Researcher: The site is on methionyl-tRNA formyltransferase from Betaproteobacteria, and it mixes hydrophobic side chains and strand backbone with charges of both signs. How can an antibody Fv cover the oily parts while satisfying the polar ones?

The target sequence, possibly just one domain, is: MKVIFAGTPDFAAAALKAVAAAGFEIPLVLTQPDRPKGRGMQLTAPPVKQAALELGLRVAQPENCATTPKPCKCSKRSRRT

The starting Fv, numbered sequentially along each chain, is: VH: QVQLVQSGAEVKKPGSSVKVSCKASGGTFSNDIISWVRQAPGQGLEWMGWILIPYGYENYAQKFQGRVIITADESSNTAYMELNSLKSEDTAVYYCAKGLLTSFGPIMYNLELYFEIWGQGTMVTVSS VL: DIVLTQTPLSLPVSLGDQASISCRSSQSLVDKKGISDLHWYLQKPGQSPKLLIYKASNRASGVPDRFSGSGSGTDFTLKISRVEAEDLGVYFCSQDDINLPITFGAGTKLELK

Backbone model:
Amino acid sequence: MKVIFAGTPDFAAAALKAVAAAGFEIPLVLTQPDRPKGRGMQLTAPPVKQAALELGLRVAQPENCATTPKPCKCSKRSRRT
Amino acid sequence: QVQLVQSGAEVKKPGSSVKVSCKASGGTFSNDIISWVRQAPGQGLEWMGWILIPYGYENYAQKFQGRVIITADESSNTAYMELNSLKSEDTAVYYCAKGLLTSFGPIMYNLELYFEIWGQGTMVTVSS
Amino acid sequence: DIVLTQTPLSLPVSLGDQASISCRSSQSLVDKKGISDLHWYLQKPGQSPKLLIYKASNRASGVPDRFSGSGSGTDFTLKISRVEAEDLGVYFCSQDDINLPITFGAGTKLELK
């Protein structure tokens, strides 16, 4: 089964690794844009992007605050369960 | 049953732009991927690009990169394709076509890029 | 880009004939699970394309069982066991990948002799 994975924080990165280890084909990973972080305000990849790159997966970072999981505030989640 | 209803035929001059609409009827555009495909008179099908609606993520054929803009408005259940700097070779019928994005869990989606549902087509004629 | 080559480009038939249309891909279309993302559409005159077969061999909803798809990897076939008048038109194969452009074959026109 091919899956698109969408997420940003550390717990989503752990889930990405688990999904990949379970043998799903992951042709696309969606995550938030790189954000300034730390003392130099250098752009830092989100945890999901870091995990995706380690796994050799393709990453897209749409500018819209879409339905990617994070603690509270995308303007609207496309996935409402 | 969901239907895709497109805007009417247009006649345009070279160098102008066209914006074709594609409205979902009998359903919504939630969890959808919308492709735009064109067909010049007497010729085959040519994919232009798609939009993954929940994320606003767009992908374009290289030939159209920089000239085509694909957008969607979920509140009106309408997708749009705008083609700029029109030339006579852009004369074609333009179709929207719907794929499927199925969520399972909060972070995983199954994607289908074959098209069961097509709009009726919009003829765009570019002539001086 | 993945090139799909259809043969023949024109297929004259009599009603009741068996018809066979080939689609050859420039690259293998099989995924890790052995599934090929190769699809077939029929476009009747003056109409939008209509999906017939998805993922090489699955009939779309409402498609008669006289239509069958087969093949894997690079070579695919659409068969019509007994051609009816409503089957006339242009048949296109198509392939998809989220990370590559969607492409179509040039079409095969199924027409009466």

Modeller: Structures and outcomes here are all computed, with nothing measured in an assay. Initially, heavy-chain I107 and Y109 form backbone hydrogen bonds with target A6 and I4, while heavy-chain Y55 and Y57 cover the area around target L28 and L30. Light-chain D37 forms a salt bridge with target K2. Each trial is compared with the template, the best design so far.

Researcher: What do heavy-chain P106W and light-chain N99W do?

Modeller: Computed binding is essentially unchanged, so the template stays. In a different pose, heavy-chain W106 nestles against target F5, F11, A12 and A15, where proline had no steady contact. Light-chain W99 lies against target P27, L28 and R58 but loses asparagine's hydrogen bonds to P27 and R58. Gains and losses may cancel.

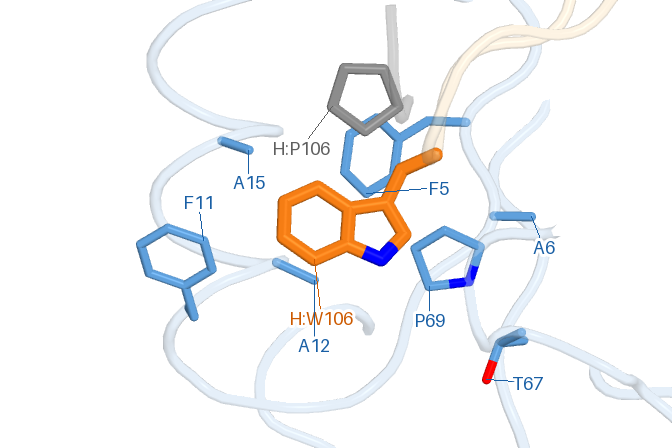
Heavy-chain P106W near target F5, F11 and A15, with the old binder laid onto the new pose, the old side chain gray, the new one orange and target residues blue. The close-ups each come from a single predicted structure, whose polar contacts are dashed; the description keeps to bonds found in a majority of the models.

Researcher: And heavy-chain Y55V with Y57R?

Modeller: The pair is predicted to impair binding greatly and is discarded. Y55 touched target A6 and L30, while Y57 covered L28 and A60 and hydrogen-bonded to R58. The variant cannot be placed reliably, but removing both rings and putting a positive charge near target R58 are plausible costs.

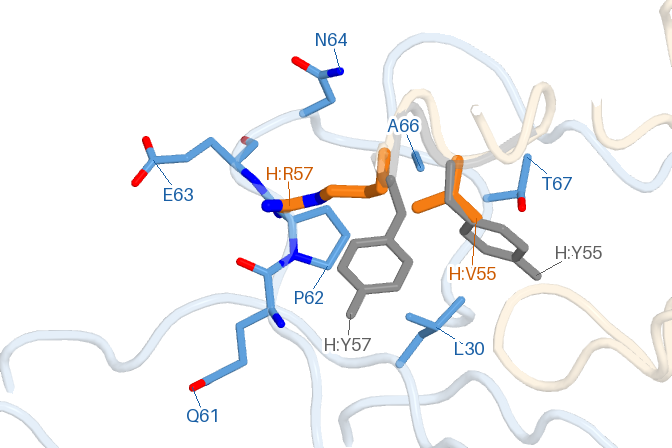
Heavy-chain Y55V and Y57R near target L30, P62 and N64, with the variant laid onto the earlier pose.

Researcher: What about light-chain K32P and D37L?

Modeller: That variant is far inferior by the score, and the template stands. K32 rested against target E25, and D37 paired with target K2. The new pose is uncertain, so I can only suspect the loss of complementary charges, or proline's constraint on the loop.

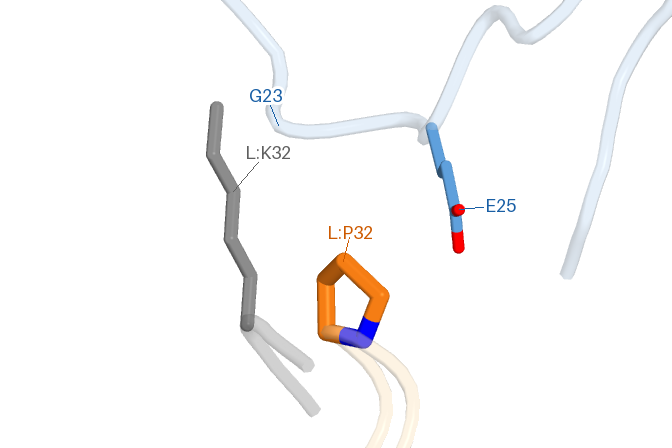
Light-chain K32P beside target G23 and E25.

Researcher: Suppose we combine heavy-chain N31Y and Y55D with light-chain D31E.

Modeller: Computed binding goes down, so none is kept. Heavy-chain N31 had no steady contact, and no dependable pose emerges for the variant. Aspartate seems a poor substitute for a ring against target A6 and L30, and light-chain E31 retains a negative charge that sat near target E25. The effects cannot be separated.

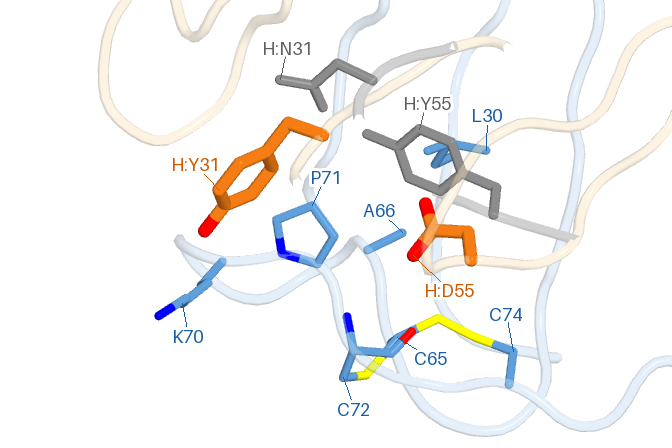
Heavy-chain Y55D and N31Y near target L30, K70 and C72.

Researcher: How do heavy-chain I107V and light-chain D31L fare?

Modeller: They come out level with the template, which stays. As the pose shifts, heavy-chain V107 keeps its contact with target F5 and its backbone bond to A6, but no longer packs against A6. Light-chain L31 removes the like charge near target E25 while losing contact with K2, perhaps an even trade.

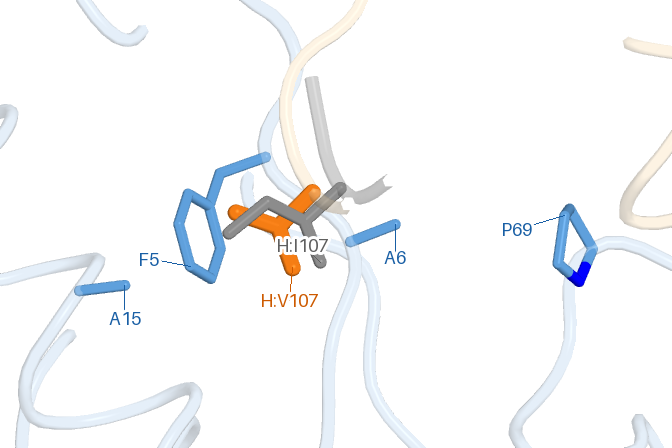
Heavy-chain I107V beside target F5, A6 and A15.

Researcher: Next are heavy-chain Y55F, I107F and M108A.

Modeller: Together they are predicted to improve binding greatly, and this becomes the template. F107 keeps isoleucine's contacts with target F5 and A6 and also reaches G7, F11, A12 and A15. F55 still covers target A6 and L30. A108 gives up methionine's contact with target V19 and only grazes V3 and I4. The pose shifts, and light-chain K32 leaves target E25. Burying a ring between strand and helix is an attractive explanation, though no replacement is tested alone.

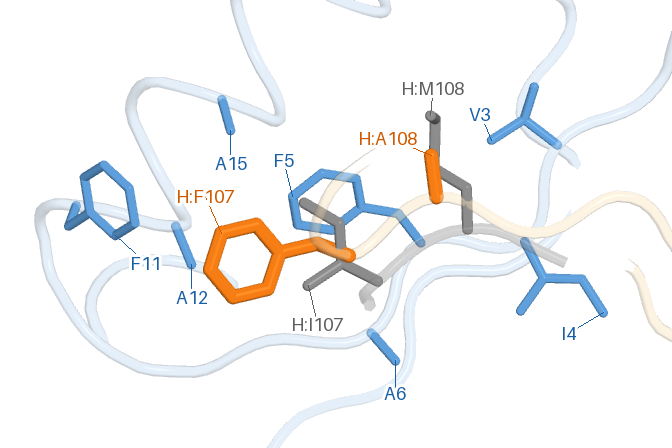
Heavy-chain I107F and M108A near target I4, F5, F11 and A15.

Researcher: From there, what about heavy-chain P54R and Y57F?

Modeller: Computed binding holds steady, and neither is adopted. P54 had no steady contact, and in a shifted pose R54 merely brushes target A66 and T68 to K70. F57 covers target L28, L30 and A60 just as tyrosine did, suggesting that the ring suffices.

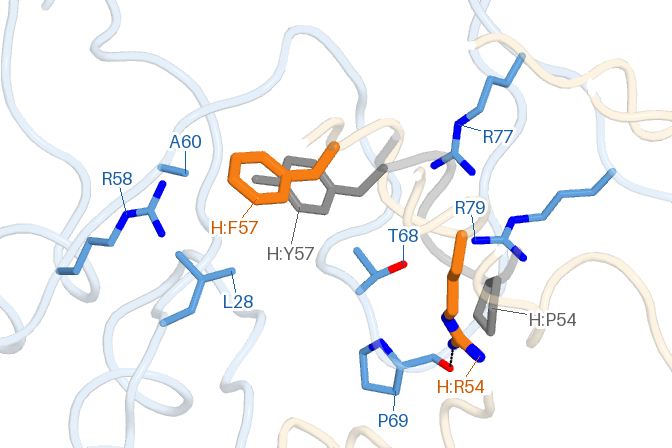
Heavy-chain Y57F and P54R near target L28, A60, T68 and P69.

Researcher: What follows from heavy-chain Y109Q and N110V with light-chain D31P?

Modeller: The result is inferior by the score and is set aside. Heavy-chain Q109 keeps the backbone bond to target I4, and V110 touches M1 as asparagine did. Light-chain P31 loses target K2. The pose shifts, with heavy-chain F104 leaving target V3, but heavy-chain L52 gains contact with I4 and L111 a backbone bond to K2. These mixed changes do not clearly explain the decline.

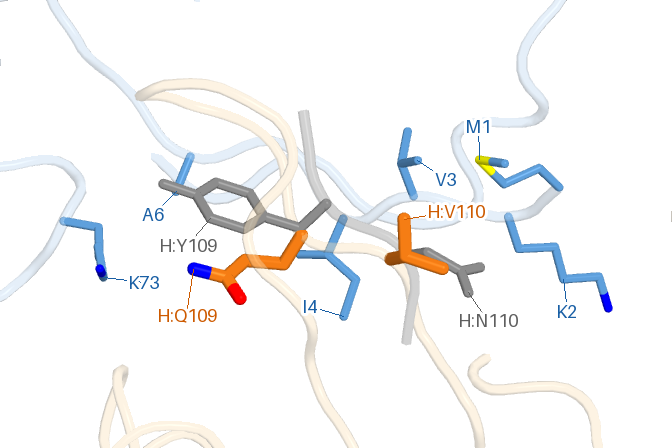
Heavy-chain Y109Q and N110V along target M1 to I4.

Researcher: Consider heavy-chain F55Y and F107R with light-chain D37S.

Modeller: Computed binding goes down sharply, so the template remains. Heavy-chain Y55 keeps target A6 and L30. R107 retains the backbone bond to target A6 but loses packing against A6, G7 and A15, and brings a charge into nonpolar surroundings. Light-chain S37 loses the salt bridge to target K2. Either the misplaced charge or the missing one could be costly.

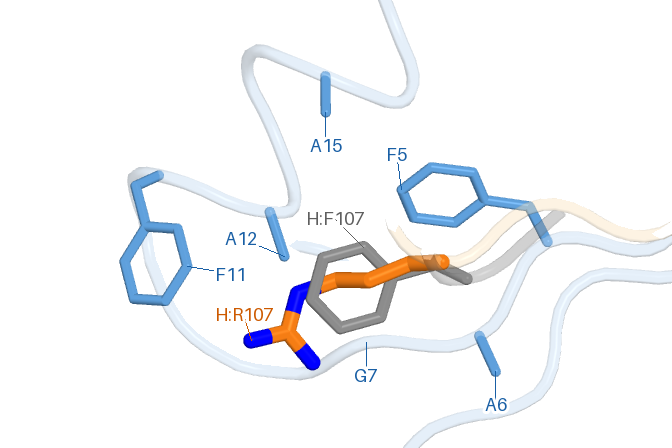
Heavy-chain F107R among target F5, F11, A12 and A15.

Researcher: And heavy-chain F55S, Y57R and Y109F?

Modeller: These are predicted to impair binding severely and are dropped. In a shifted pose, S55 leaves target A6 and L30 for glancing contacts elsewhere. R57 keeps target L30, loses L28 and A60, and sits near the like charge of R58. F109 preserves the backbone bond to target I4 and adds contact with P69. As in the second trial, losing the rings at 55 and 57 is the likely cost.

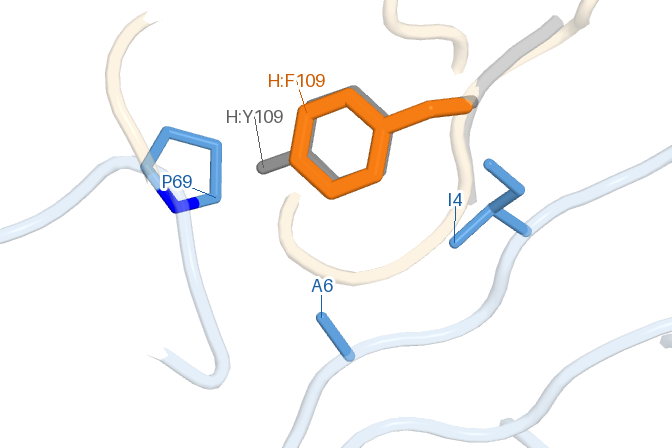
Heavy-chain Y109F near target I4, A6 and P69.

Researcher: What happens with heavy-chain P54G and light-chain I98F?

Modeller: This design is superior by the score and becomes the template. Heavy-chain G54 forms a backbone hydrogen bond with target K73, where proline had no steady contact; glycine's flexibility and free backbone NH may allow this. As the pose shifts, heavy-chain N31 also bonds to target K73, and heavy-chain F55 reaches I4 and K73. Light-chain F98 covers target I4, P27 and L28 as isoleucine did, while light-chain N99 loses its bond to P27 and its packing against R58. The credit belongs to the pair.

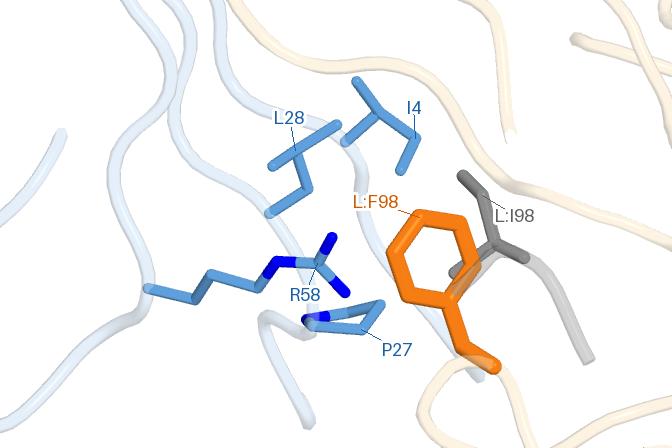
Light-chain I98F beside target I4, P27 and L28.

Researcher: How about heavy-chain I33V with Y57F?

Modeller: Predicted binding hardly moves, and the template is retained. Neither residue at 33 steadily touches the target. F57 keeps target L28, L30 and A60 but lacks the hydrogen bond that Y57 makes to R58 in this template, so that bond seems to add little.

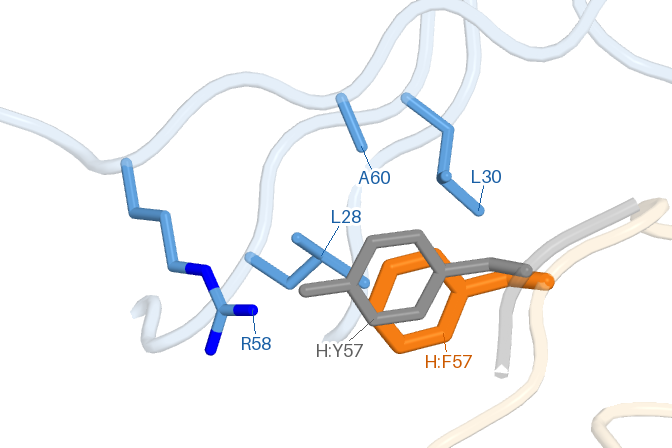
Heavy-chain Y57F near target L28, L30, R58 and A60.

Researcher: And heavy-chain Y57F paired with F104L?

Modeller: The score is about the same, so neither carries forward. F57 again keeps its packing without the bond to target R58. F104 lay against target M1, V3 and F24, whereas L104 only skims M1 and V3. That patch appears to tolerate a smaller hydrophobic side chain.

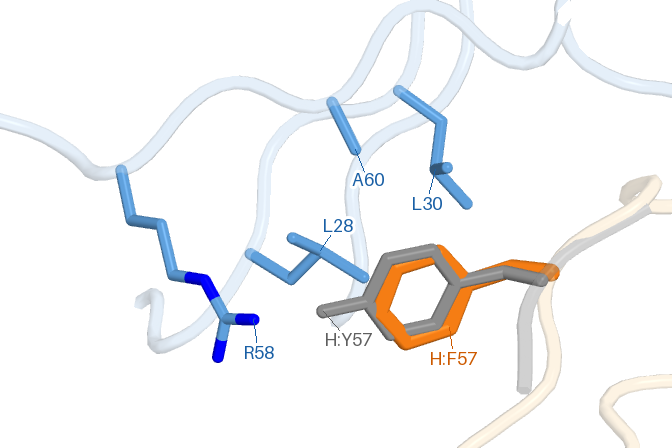
Heavy-chain Y57F beside target L28, R58 and A60.

Researcher: What do heavy-chain F55Y, L101Y and F107Y give?

Modeller: Computed binding goes down a long way, and they are rejected. Y55 keeps target A6 and L30 but exchanges I4 and K73 for C72. Y101 loses leucine's faint contact with target I4, and Y107 keeps phenylalanine's contacts except G7. The pose shifts: heavy-chain N31 and G54 lose target K73 and F104 loses F24, although heavy-chain N110 and light-chain K33 gain bonds to the target backbone. The added hydroxyls may be awkward to bury, but no single one can be blamed.

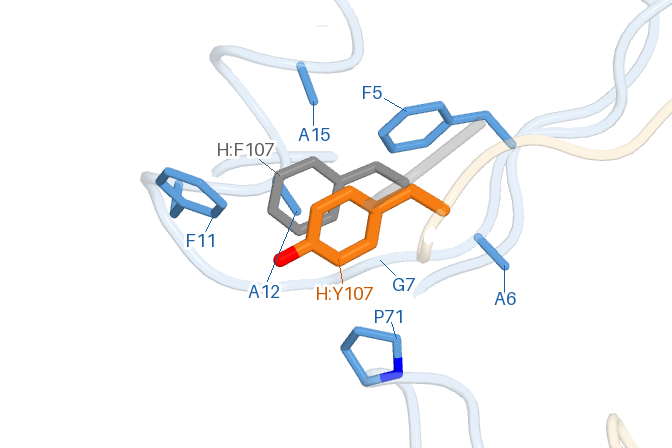
Heavy-chain F107Y among target F5, G7, F11 and A15.

Researcher: What about heavy-chain N31D and light-chain F98M?

Modeller: No real change in binding is predicted, and the template stays. Heavy-chain D31 trades a hydrogen bond to target K73 for a salt bridge with K70, and heavy-chain G54 and Y109 lose K73 too. Light-chain M98 keeps target P27 but exchanges I4 and L28 for E25. New hydrogen bonds from light-chain D31 to target M1 and from light-chain K32 to target E25 may compensate.

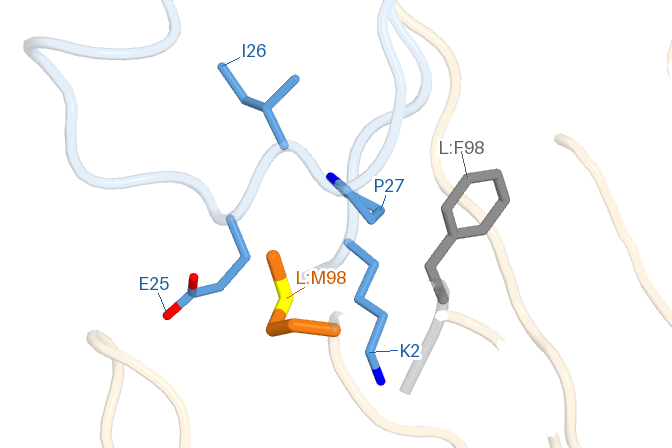
Light-chain F98M near target E25 and P27, with the old binder laid onto the new pose.

Researcher: Which design is best overall?

Modeller: The one from the eleventh trial, carrying heavy-chain P54G, Y55F, I107F and M108A with light-chain I98F. It is far superior to the start by the score, and its interface is modelled with confidence.

Its sequence is: VH: QVQLVQSGAEVKKPGSSVKVSCKASGGTFSNDIISWVRQAPGQGLEWMGWILIGFGYENYAQKFQGRVIITADESSNTAYMELNSLKSEDTAVYYCAKGLLTSFGPFAYNLELYFEIWGQGTMVTVSS VL: DIVLTQTPLSLPVSLGDQASISCRSSQSLVDKKGISDLHWYLQKPGQSPKLLIYKASNRASGVPDRFSGSGSGTDFTLKISRVEAEDLGVYFCSQDDFNLPITFGAGTKLELK

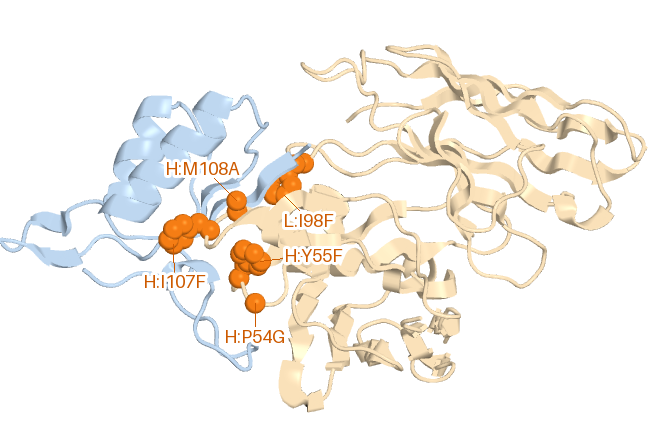
The whole final complex, with the target pale blue, the binder pale orange and side chains that differ from the start as orange spheres.

Researcher: So what does this target want from a binder?

Modeller: The predictions favor hydrophobic rings arranged around backbone pairing with the target's first strand, where heavy-chain 107, 109 and 111 bond to target A6, I4 and K2. They favor phenylalanine at heavy-chain 107, against target F5, F11 and A15, and at heavy-chain 55, over A6 and L30. Heavy-chain 57 takes either tyrosine or phenylalanine, while heavy-chain 104 and light-chain 98 tolerate the other hydrophobic residues tried.

Around that core, the favored design has a small alanine at heavy-chain 108, glycine at heavy-chain 54 bonding to target K73, and light-chain D37 and D96 pairing with target K2. The predictions argue against small or charged residues at heavy-chain 55, arginine at 57, arginine or tyrosine at 107, returning 55 to tyrosine, and removing light-chain D37. Each warning comes from combined replacements, so it is an inference about that position.